Side-chain swaps in an antibody Fv against a DUF2508 family protein

An exposed phenylalanine, flanked by charged and polar side chains, marks the middle of a helical site on the target, a DUF2508 family protein from Clostridia. Every structure and outcome here is computed from a predicted interface, and none is measured.

Target sequence: MDWDKEIRFLKKLLKQYKSEFDRLVRNGKTYEYENINEYHRKVFERELIIQNIESRIELCKNRRLL

Starting Fv: VH: QVQLVQSGAEVKKPGSSVKVSCKASGGSISDYAISWVRQAPGQGLEWMGWIIAYNGKTNYAQKFQGRVIITADESSNTAYMELNSLKSEDTAVYYCAKLVPVIVKVGGRYIYYKEMIWGQGTMVTVSS VL: DIVLTQTPLSLPVSLGDQASISCRSSQSLLTDSGNNYLHWYLQKPGQSPKLLIYKVSNRASGVPDRFSGSGSGTDFTLKISRVEAEDLGVYFCSQSTYNFRYTFGAGTKLELK

The two are predicted to dock like this:
Amino acid sequence: MDWDKEIRFLKKLLKQYKSEFDRLVRNGKTYEYENINEYHRKVFERELIIQNIESRIELCKNRRLL
Amino acid sequence: QVQLVQSGAEVKKPGSSVKVSCKASGGSISDYAISWVRQAPGQGLEWMGWIIAYNGKTNYAQKFQGRVIITADESSNTAYMELNSLKSEDTAVYYCAKLVPVIVKVGGRYIYYKEMIWGQGTMVTVSS
Amino acid sequence: DIVLTQTPLSLPVSLGDQASISCRSSQSLLTDSGNNYLHWYLQKPGQSPKLLIYKVSNRASGVPDRFSGSGSGTDFTLKISRVEAEDLGVYFCSQSTYNFRYTFGAGTKLELK
């Protein structure tokens, strides 16, 4: 397995989701179009995805060391 | 306004199971994640796992994997934590907590963080 | 899972003192997105824990500005500029770095001398 290639792919994906998350948080009023609970749910789901990608990167780094 | 009310204290024998309930009032459990955390007498906090009520997805702490089952019933607005094969070291106060995103505006920017809204706790005592 | 070590475990103070509590992580909490997922909670006697500080330095709603958090990576600090009676209790650091999988420090009891 080319762990460096996988890490590069995951970092690219992370950058995309982080950019969307930052926009979602910065433009909170803009995203309150339906109701505040749906906005908060969306914020939570997006942050969970980001943390999952970060976890996958950490696993690849650990496996690369082996 | 959202409150989490937990079921009452329980005394259990080793080897048995306990199921603690966590009912939300003033809001829905389906809007956010519900986390379970326990605290043994005189000890620190220990995260057990969480559930996302609206889709049923769970995540369990490694220590409790295989012994804990976290569920939610949207119709009764109640989350549950079941801990099996109880031992004396499982004696603790068990808390449910709702993770609520809070977004505040400071100087033209929005700052995001999460606030936990905790239940009152449920004492579970495991003794022979 | 990530281990958090708090020092001191007990911190006797007089009202009006400054207080400083340390939390050290067994591995870096700084992620590739630039976040540090380190939080602080206060548990007053007979009460549930309450969030004070989120992501190192962000005060939760209603938390006075005498509370401040700092640090990065593995070393983090909570400071109270002037301790009031309502600040007494046990302070926990916590992390949720990967998939909101929480771990907690053992706690620091802030108590009167």
């Amino acid at each position: 397995m080319d762990w460096d290639k996988e890490i590069r792919f995951l970092k690219k994906l992370l950058k995309q989701y982080k950019s969307e998350f930052d926009r979602l948080v910065r433009n909170g009023k803009t995203y309150e179009y339906e109701n505040i609970n749906e906005y908060h749910r969306k914020v939570f789901e997006r942050e969970l995805i980001i943390q999952n990608i970060e976890s996958r990167i950490e696993l690849c780094k650990n496996r690369r060391l082996l | 306004q959202v409150q989490l009310v937990q079921s009452g204290a329980e005394v259990k024998k080793p080897g048995s199971s306990v199921k603690v309930s966590c009912k939300a009032s003033g809001g829905s459990i389906s809007d956010y994640a519900i986390s379970w955390v326990r605290q043994a007498p005189g000890q620190g906090l220990e995260w057990m796992g969480w559930i996302i009520a609206y889709n049923g997805k769970t995540n369990y702490a490694q220590k409790f994997q295989g012994r804990v089952i976290i569920t939610a019933d949207e119709s009764s607005n109640t989350a549950y934590m079941e801990l099996n094969s109880l031992k004396s070291e499982d004696t603790a106060v068990y808390y449910c907590a709702k993770l609520v995103p809070v977004i505040v505006k400071v100087g033209g920017r929005y700052i995001y963080y999460k606030e936990m809204i905790w239940g009152q706790g449920t004492m579970v005592t495991v003794s022979s | 899972d990530i281990v958090l070590t708090q020092t001191p475990l007990s911190l006797p103070v007089s009202l009006g003192d400054q207080a400083s509590i340390s939390c050290r992580s067994s591995q870096s909490l700084l992620t590739d997105s630039g976040n540090n997922y380190l939080h602080w909670y206060l548990q007053k006697p007979g009460q549930s824990p309450k969030l004070l500080i989120y992501k190192v330095s962000n005060r939760a709603s209603g938390v006075p500005d005498r509370f401040s958090g700092s640090g990065s990576g593995t070393d983090f600090t909570l400071k109270i500029s002037r301790v009031e009676a309502e600040d007494l209790g046990v302070y926990f650091c916590s992390q949720s770095t990967y998939n909101f999988r929480y771990t907690f420090g053992a706690g620091t009891k802030l108590e009167l001398k």

Numbering runs sequentially along each chain. Binder residues carry VH or VL, and unlabelled residues belong to the target. At the start, the VH loops surround F44 and reach R41 and V25, while the VL loops cover Q51 and E54. Each candidate is built on the template, the best design so far.

Candidate 1 is VH Y32K/VL S33K. The tyrosine, in CDR-H1, hydrogen-bonds to H40, and the serine, in CDR-L1, touches L14 and K18 and bonds to E54. With both lysines in place, predicted binding falls sharply. No reliable pose emerges, so neither swap can be singled out.

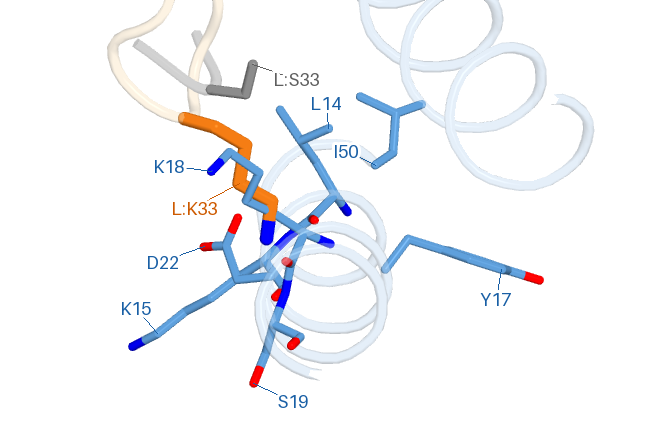
VL S33K is overlaid on the earlier pose near L14 and K18, with the old side chain gray, the new one orange and target residues blue. In every panel, a dashed line is a polar contact in that particular model; the text goes by what most predictions agree on, which may be fewer bonds.

Candidate 2 is VL Y37R, in CDR-L1, where the tyrosine rests on Q51 and hydrogen-bonds to E54. Predicted affinity after the swap stands far above that of the template. Arginine keeps the Q51 contact and forms a salt bridge with E54, although VL S33 loses its backbone bond to that glutamate. Pairing the acid with a positive charge probably explains the gain. This becomes the template.

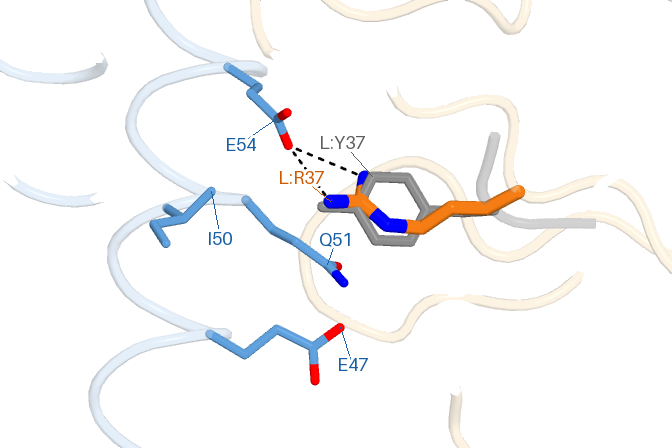
VL Y37R is shown with E47, Q51 and E54.

Candidate 3 is VH D31N/VL T31R. In the template, the CDR-H1 aspartate leans on N37 and the CDR-L1 threonine hydrogen-bonds to E54. Carrying these swaps, the modelled complex appears far less stable than the template. Its pose is too uncertain to supply an explanation.

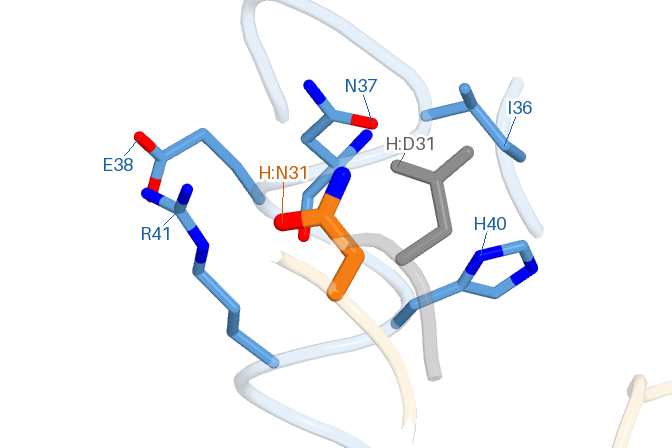
VH D31N is overlaid on the earlier pose beside N37 and R41.

Candidate 4 is VL D32G/R37K. The CDR-L1 aspartate bridges to K11 and K61 and touches I57, but lies near the like-charged E58; the arginine holds Q51 and E54. Were the binder to take on both swaps, the expected result would be a large loss of binding. Glycine makes no lasting contact, lysine only grazes E47 and Q51, and VL S33 leaves L14. The missing E54 bridge and lost hydrophobic packing may both contribute.

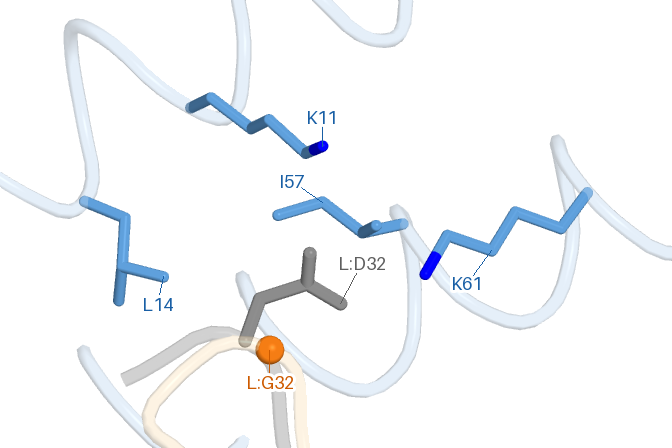
VL D32G is shown with K11, I57 and K61.

Candidate 5 is VH Y110F/VL T31Q, replacing a CDR-H3 tyrosine that lies against R26 and the threonine bonded to E54. With the pair in place, computed binding drops steeply. The Fv cannot be placed with confidence, leaving the roles of the lost tyrosine hydroxyl and the longer glutamine unresolved.

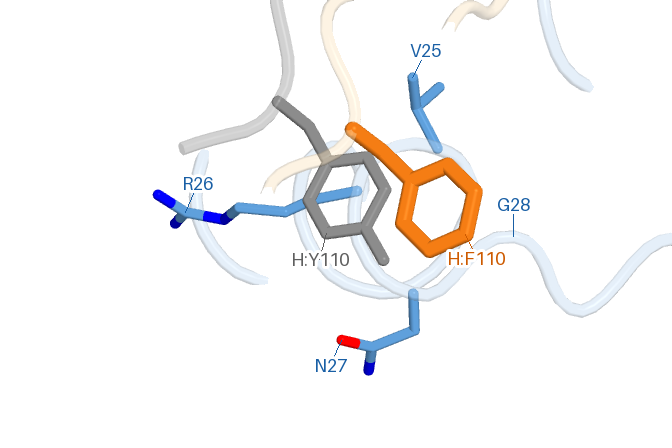
VH Y110F is shown with V25 and R26.

Candidate 6 is VH S28G, at a CDR-H1 position with no persistent target contact. Predicted affinity afterwards stands about level with that of the template. Glycine also stays clear of the target, which likely explains the indifference. The template keeps its serine.

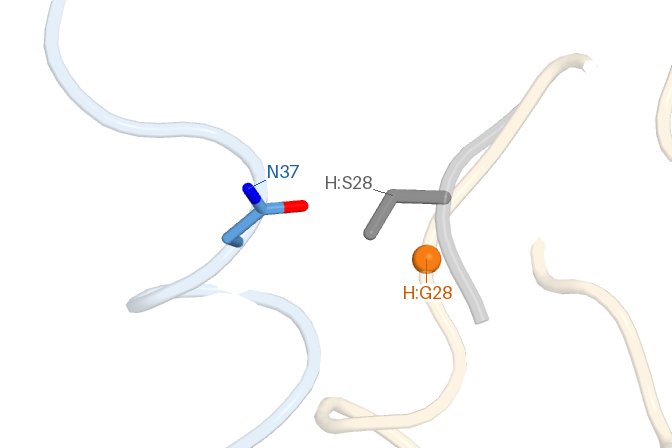
VH S28G is shown with N37.

Candidate 7 is VH D31I/VL T31D, at the positions touching N37 and E54 respectively. With these swaps, the predicted complex looks much less stable than the template. There is no dependable pose to inspect. An aspartate beside E54 could be repelled, though the isoleucine may also cost something.

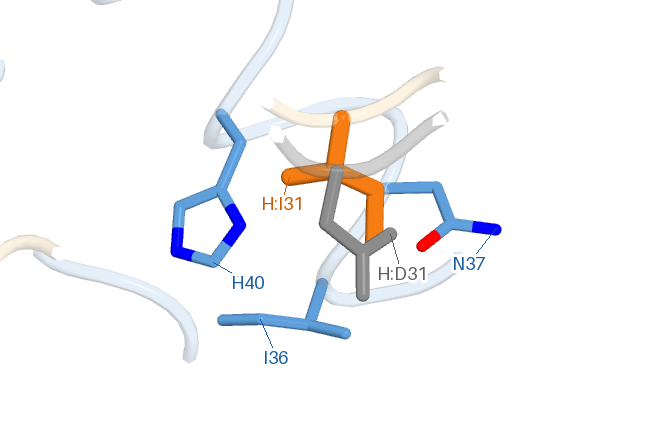
VH D31I is overlaid on the earlier pose near N37 and H40.

Candidate 8 is VL Y98P, in CDR-L3, where the ring lies across E54, S55 and E58. Adopting it would bring a large predicted loss of binding. The pose is unresolved, but proline plausibly removes a broad packing surface and constrains the loop that grips Q51.

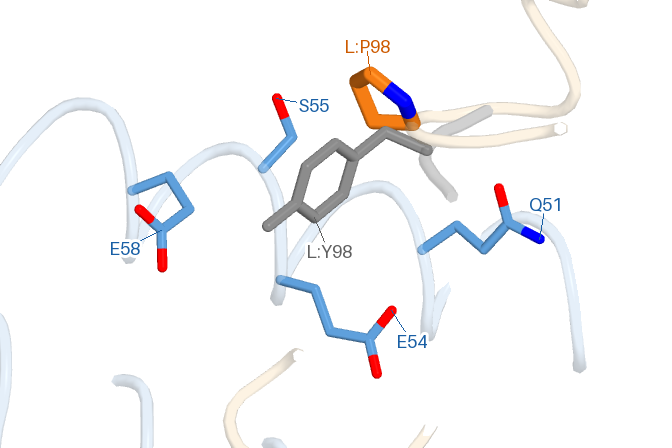
VL Y98P is shown with Q51, E54, S55 and E58.

Candidate 9 is VH S28Q/Y112N. The serine is free of the target, while the CDR-H3 tyrosine nestles against F21, V25 and V43 and hydrogen-bonds to E47. With both swaps in place, predicted binding falls. Glutamine finds no partner, asparagine retains only V25, and VL S33 slips off L14. Uncovering the hydrophobic patch is the likeliest cause, although the swaps are not tested separately.

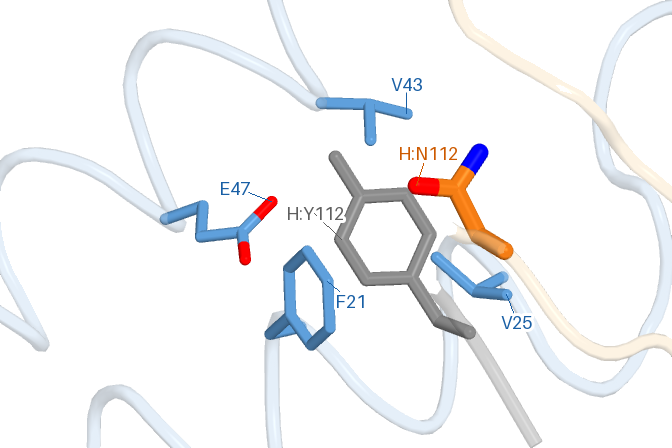
VH Y112N is shown with F21, V25, V43 and E47.

Candidate 10 is VH D31N/VL D32A, removing the aspartate on N37 and the one among K11, K61, I57 and E58. Computed affinity after these swaps stands above that of the template. Asparagine adds a hydrogen bond to N37, and alanine keeps I57 while giving up the lysine bridges. Nearby, VL N35 gains a bond to E54. The new bonds and relief of repulsion from E58 may all help, and both swaps enter the template. Since VH D31N is tolerated here, suspicion in candidate 3 shifts toward VL T31R.

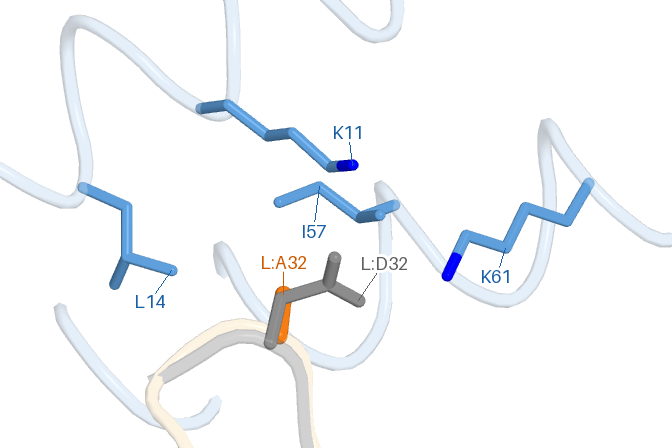
VL D32A is shown with K11, I57 and K61.

Candidate 11 is VL T31N alone, replacing the threonine that touches and hydrogen-bonds to E54. Carrying it, the modelled complex appears far less stable than the template. Asparagine preserves those contacts, so they do not explain the drop. However, VL S33 loses L14 while gaining a backbone bond to K18, and VL N35 loses E54. Threonine's compact, branched shape may position the loop, which would fit the poor showing of every candidate that replaces it.

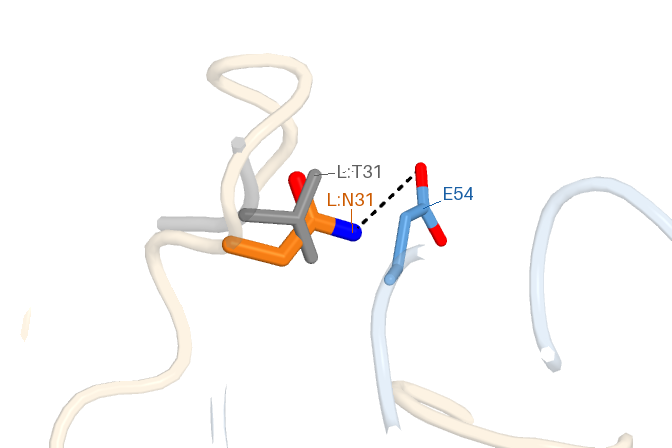
VL T31N is shown with E54.

Candidate 12 is VL R37K alone, changing the arginine on Q51 and E54. Were the binder to take it on, a large loss of binding would be expected. Lysine still bridges to E54 but leaves Q51, and the links from VL S33 to L14, VL N35 to E54 and VL N99 to the N52 backbone disappear. Charge alone seems insufficient: arginine's longer reach and flat guanidinium group probably support the surrounding contacts.

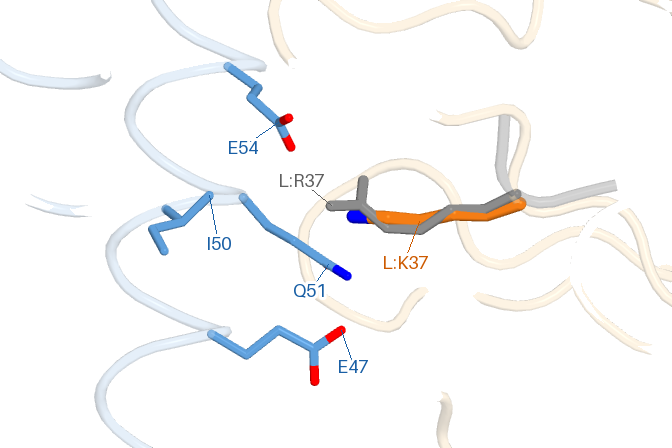
VL R37K is shown with E47, Q51 and E54.

Candidate 13 is VL A32R/S33N. The alanine touches I57, and the serine sits against L14 and K18 while bonding to E54. With these larger residues in place, predicted binding falls heavily. No trustworthy pose results, so crowding, or repulsion between arginine and the nearby target lysines, remains conjecture.

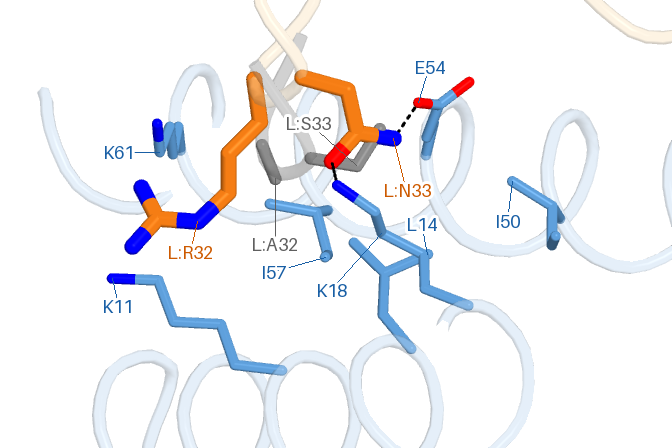
VL A32R/S33N is shown with K11, L14, K18, E54, I57 and K61.

Candidate 14 is VH I52V/Y110D. The CDR-H2 isoleucine just brushes L48 in this template, and the tyrosine rests on R26. Modelled affinity after the swaps stands below that of the template. Valine reaches F44, but aspartate only skims V25, R26 and K29. Lost ring packing may outweigh any attraction to those basic residues, though the valine's share is unknown.

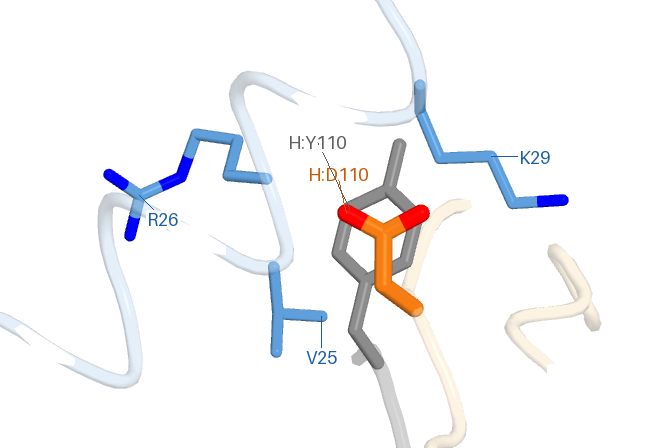
VH Y110D is shown with V25, R26 and K29.

Candidate 15 is VL S33H, at the serine contacting L14, K18 and E54. Carrying histidine, the computed complex appears much less stable than the template. Of those partners only K18 remains, and VL N99 loses its bond to the N52 backbone. This spot seems to suit a small hydroxyl side chain, consistent with the earlier lysine and asparagine candidates.

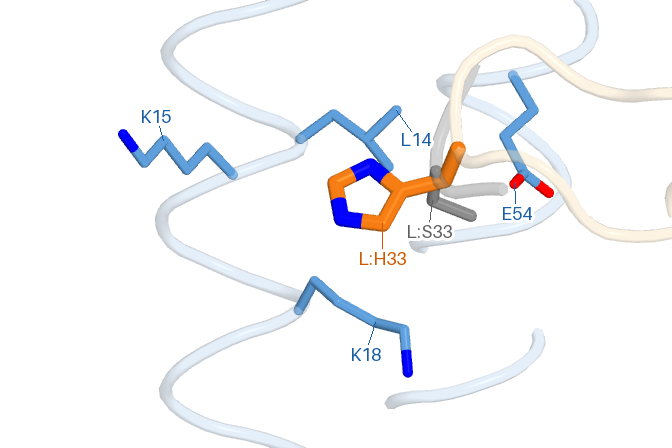
VL S33H is shown with L14, K18 and E54.

Candidate 16 is VH Y54W/K114N. The CDR-H2 tyrosine lies against R41, and the CDR-H3 lysine touches F44 and forms a salt bridge with E47. Taking on both would improve predicted binding. Tryptophan spans R41, F44 and E45 and hydrogen-bonds to E45. Asparagine keeps F44 but releases E47, which VL R37 picks up. VL N99 adds contact with N52, while VH Y112 loses V25 and its bond to E47. The broader ring and the reassigned salt bridge plausibly outweigh the losses, but neither swap can take sole credit. Both are kept.

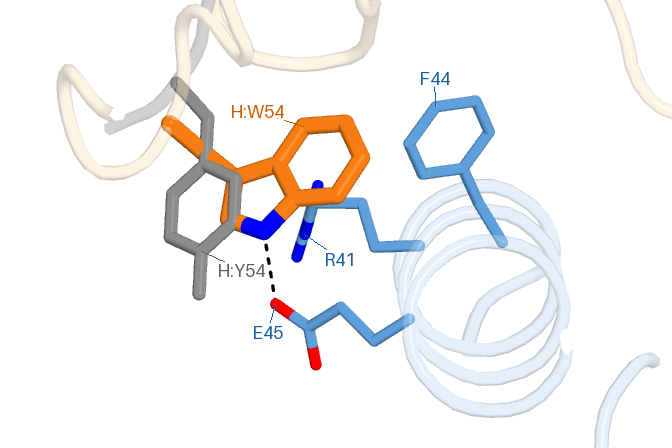
VH Y54W is shown with R41, F44 and E45.

The best design overall is candidate 16, carrying VH D31N/Y54W/K114N and VL D32A/Y37R. Its interface is modelled with confidence, and its predicted binding is far better than at the start.

Final Fv: VH: QVQLVQSGAEVKKPGSSVKVSCKASGGSISNYAISWVRQAPGQGLEWMGWIIAWNGKTNYAQKFQGRVIITADESSNTAYMELNSLKSEDTAVYYCAKLVPVIVKVGGRYIYYNEMIWGQGTMVTVSS VL: DIVLTQTPLSLPVSLGDQASISCRSSQSLLTASGNNRLHWYLQKPGQSPKLLIYKVSNRASGVPDRFSGSGSGTDFTLKISRVEAEDLGVYFCSQSTYNFRYTFGAGTKLELK

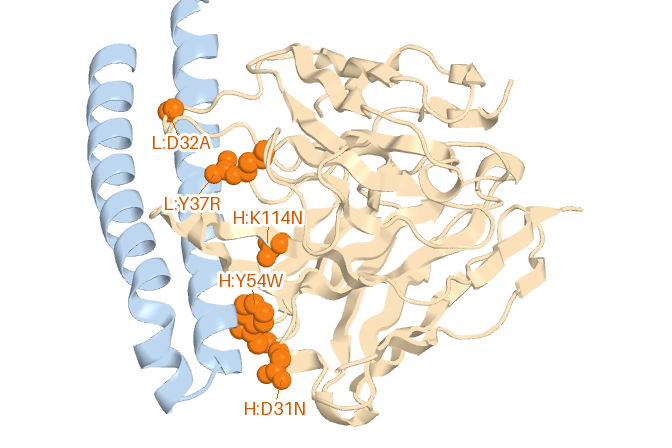
The whole final complex shows the target in pale blue, the binder in pale orange and the side chains changed from the start as orange spheres.

Against this target, the predictions favor hydrophobic cover over F44 and L48, supplied by VH A33, VH W50, VH I52, VH L99 and VL F100. They also favor keeping rings at VH Y112, against F21 and V43, and at VL Y98, along E54 to E58, and more tentatively at VH Y110. The acidic pair E47 and E54 is best met by arginine at VL 37, with the small hydroxyl residues VL T31 and VL S33 bonding to E54. Tryptophan at VH 54 with asparagine at VH 114 is favored as a pair, as is asparagine at VH 31 with alanine at VL 32. The predictions argue against lysine at VL 37, replacing VL T31, enlarging VL S33, and trading the interface's packed aromatic rings for short polar side chains or proline.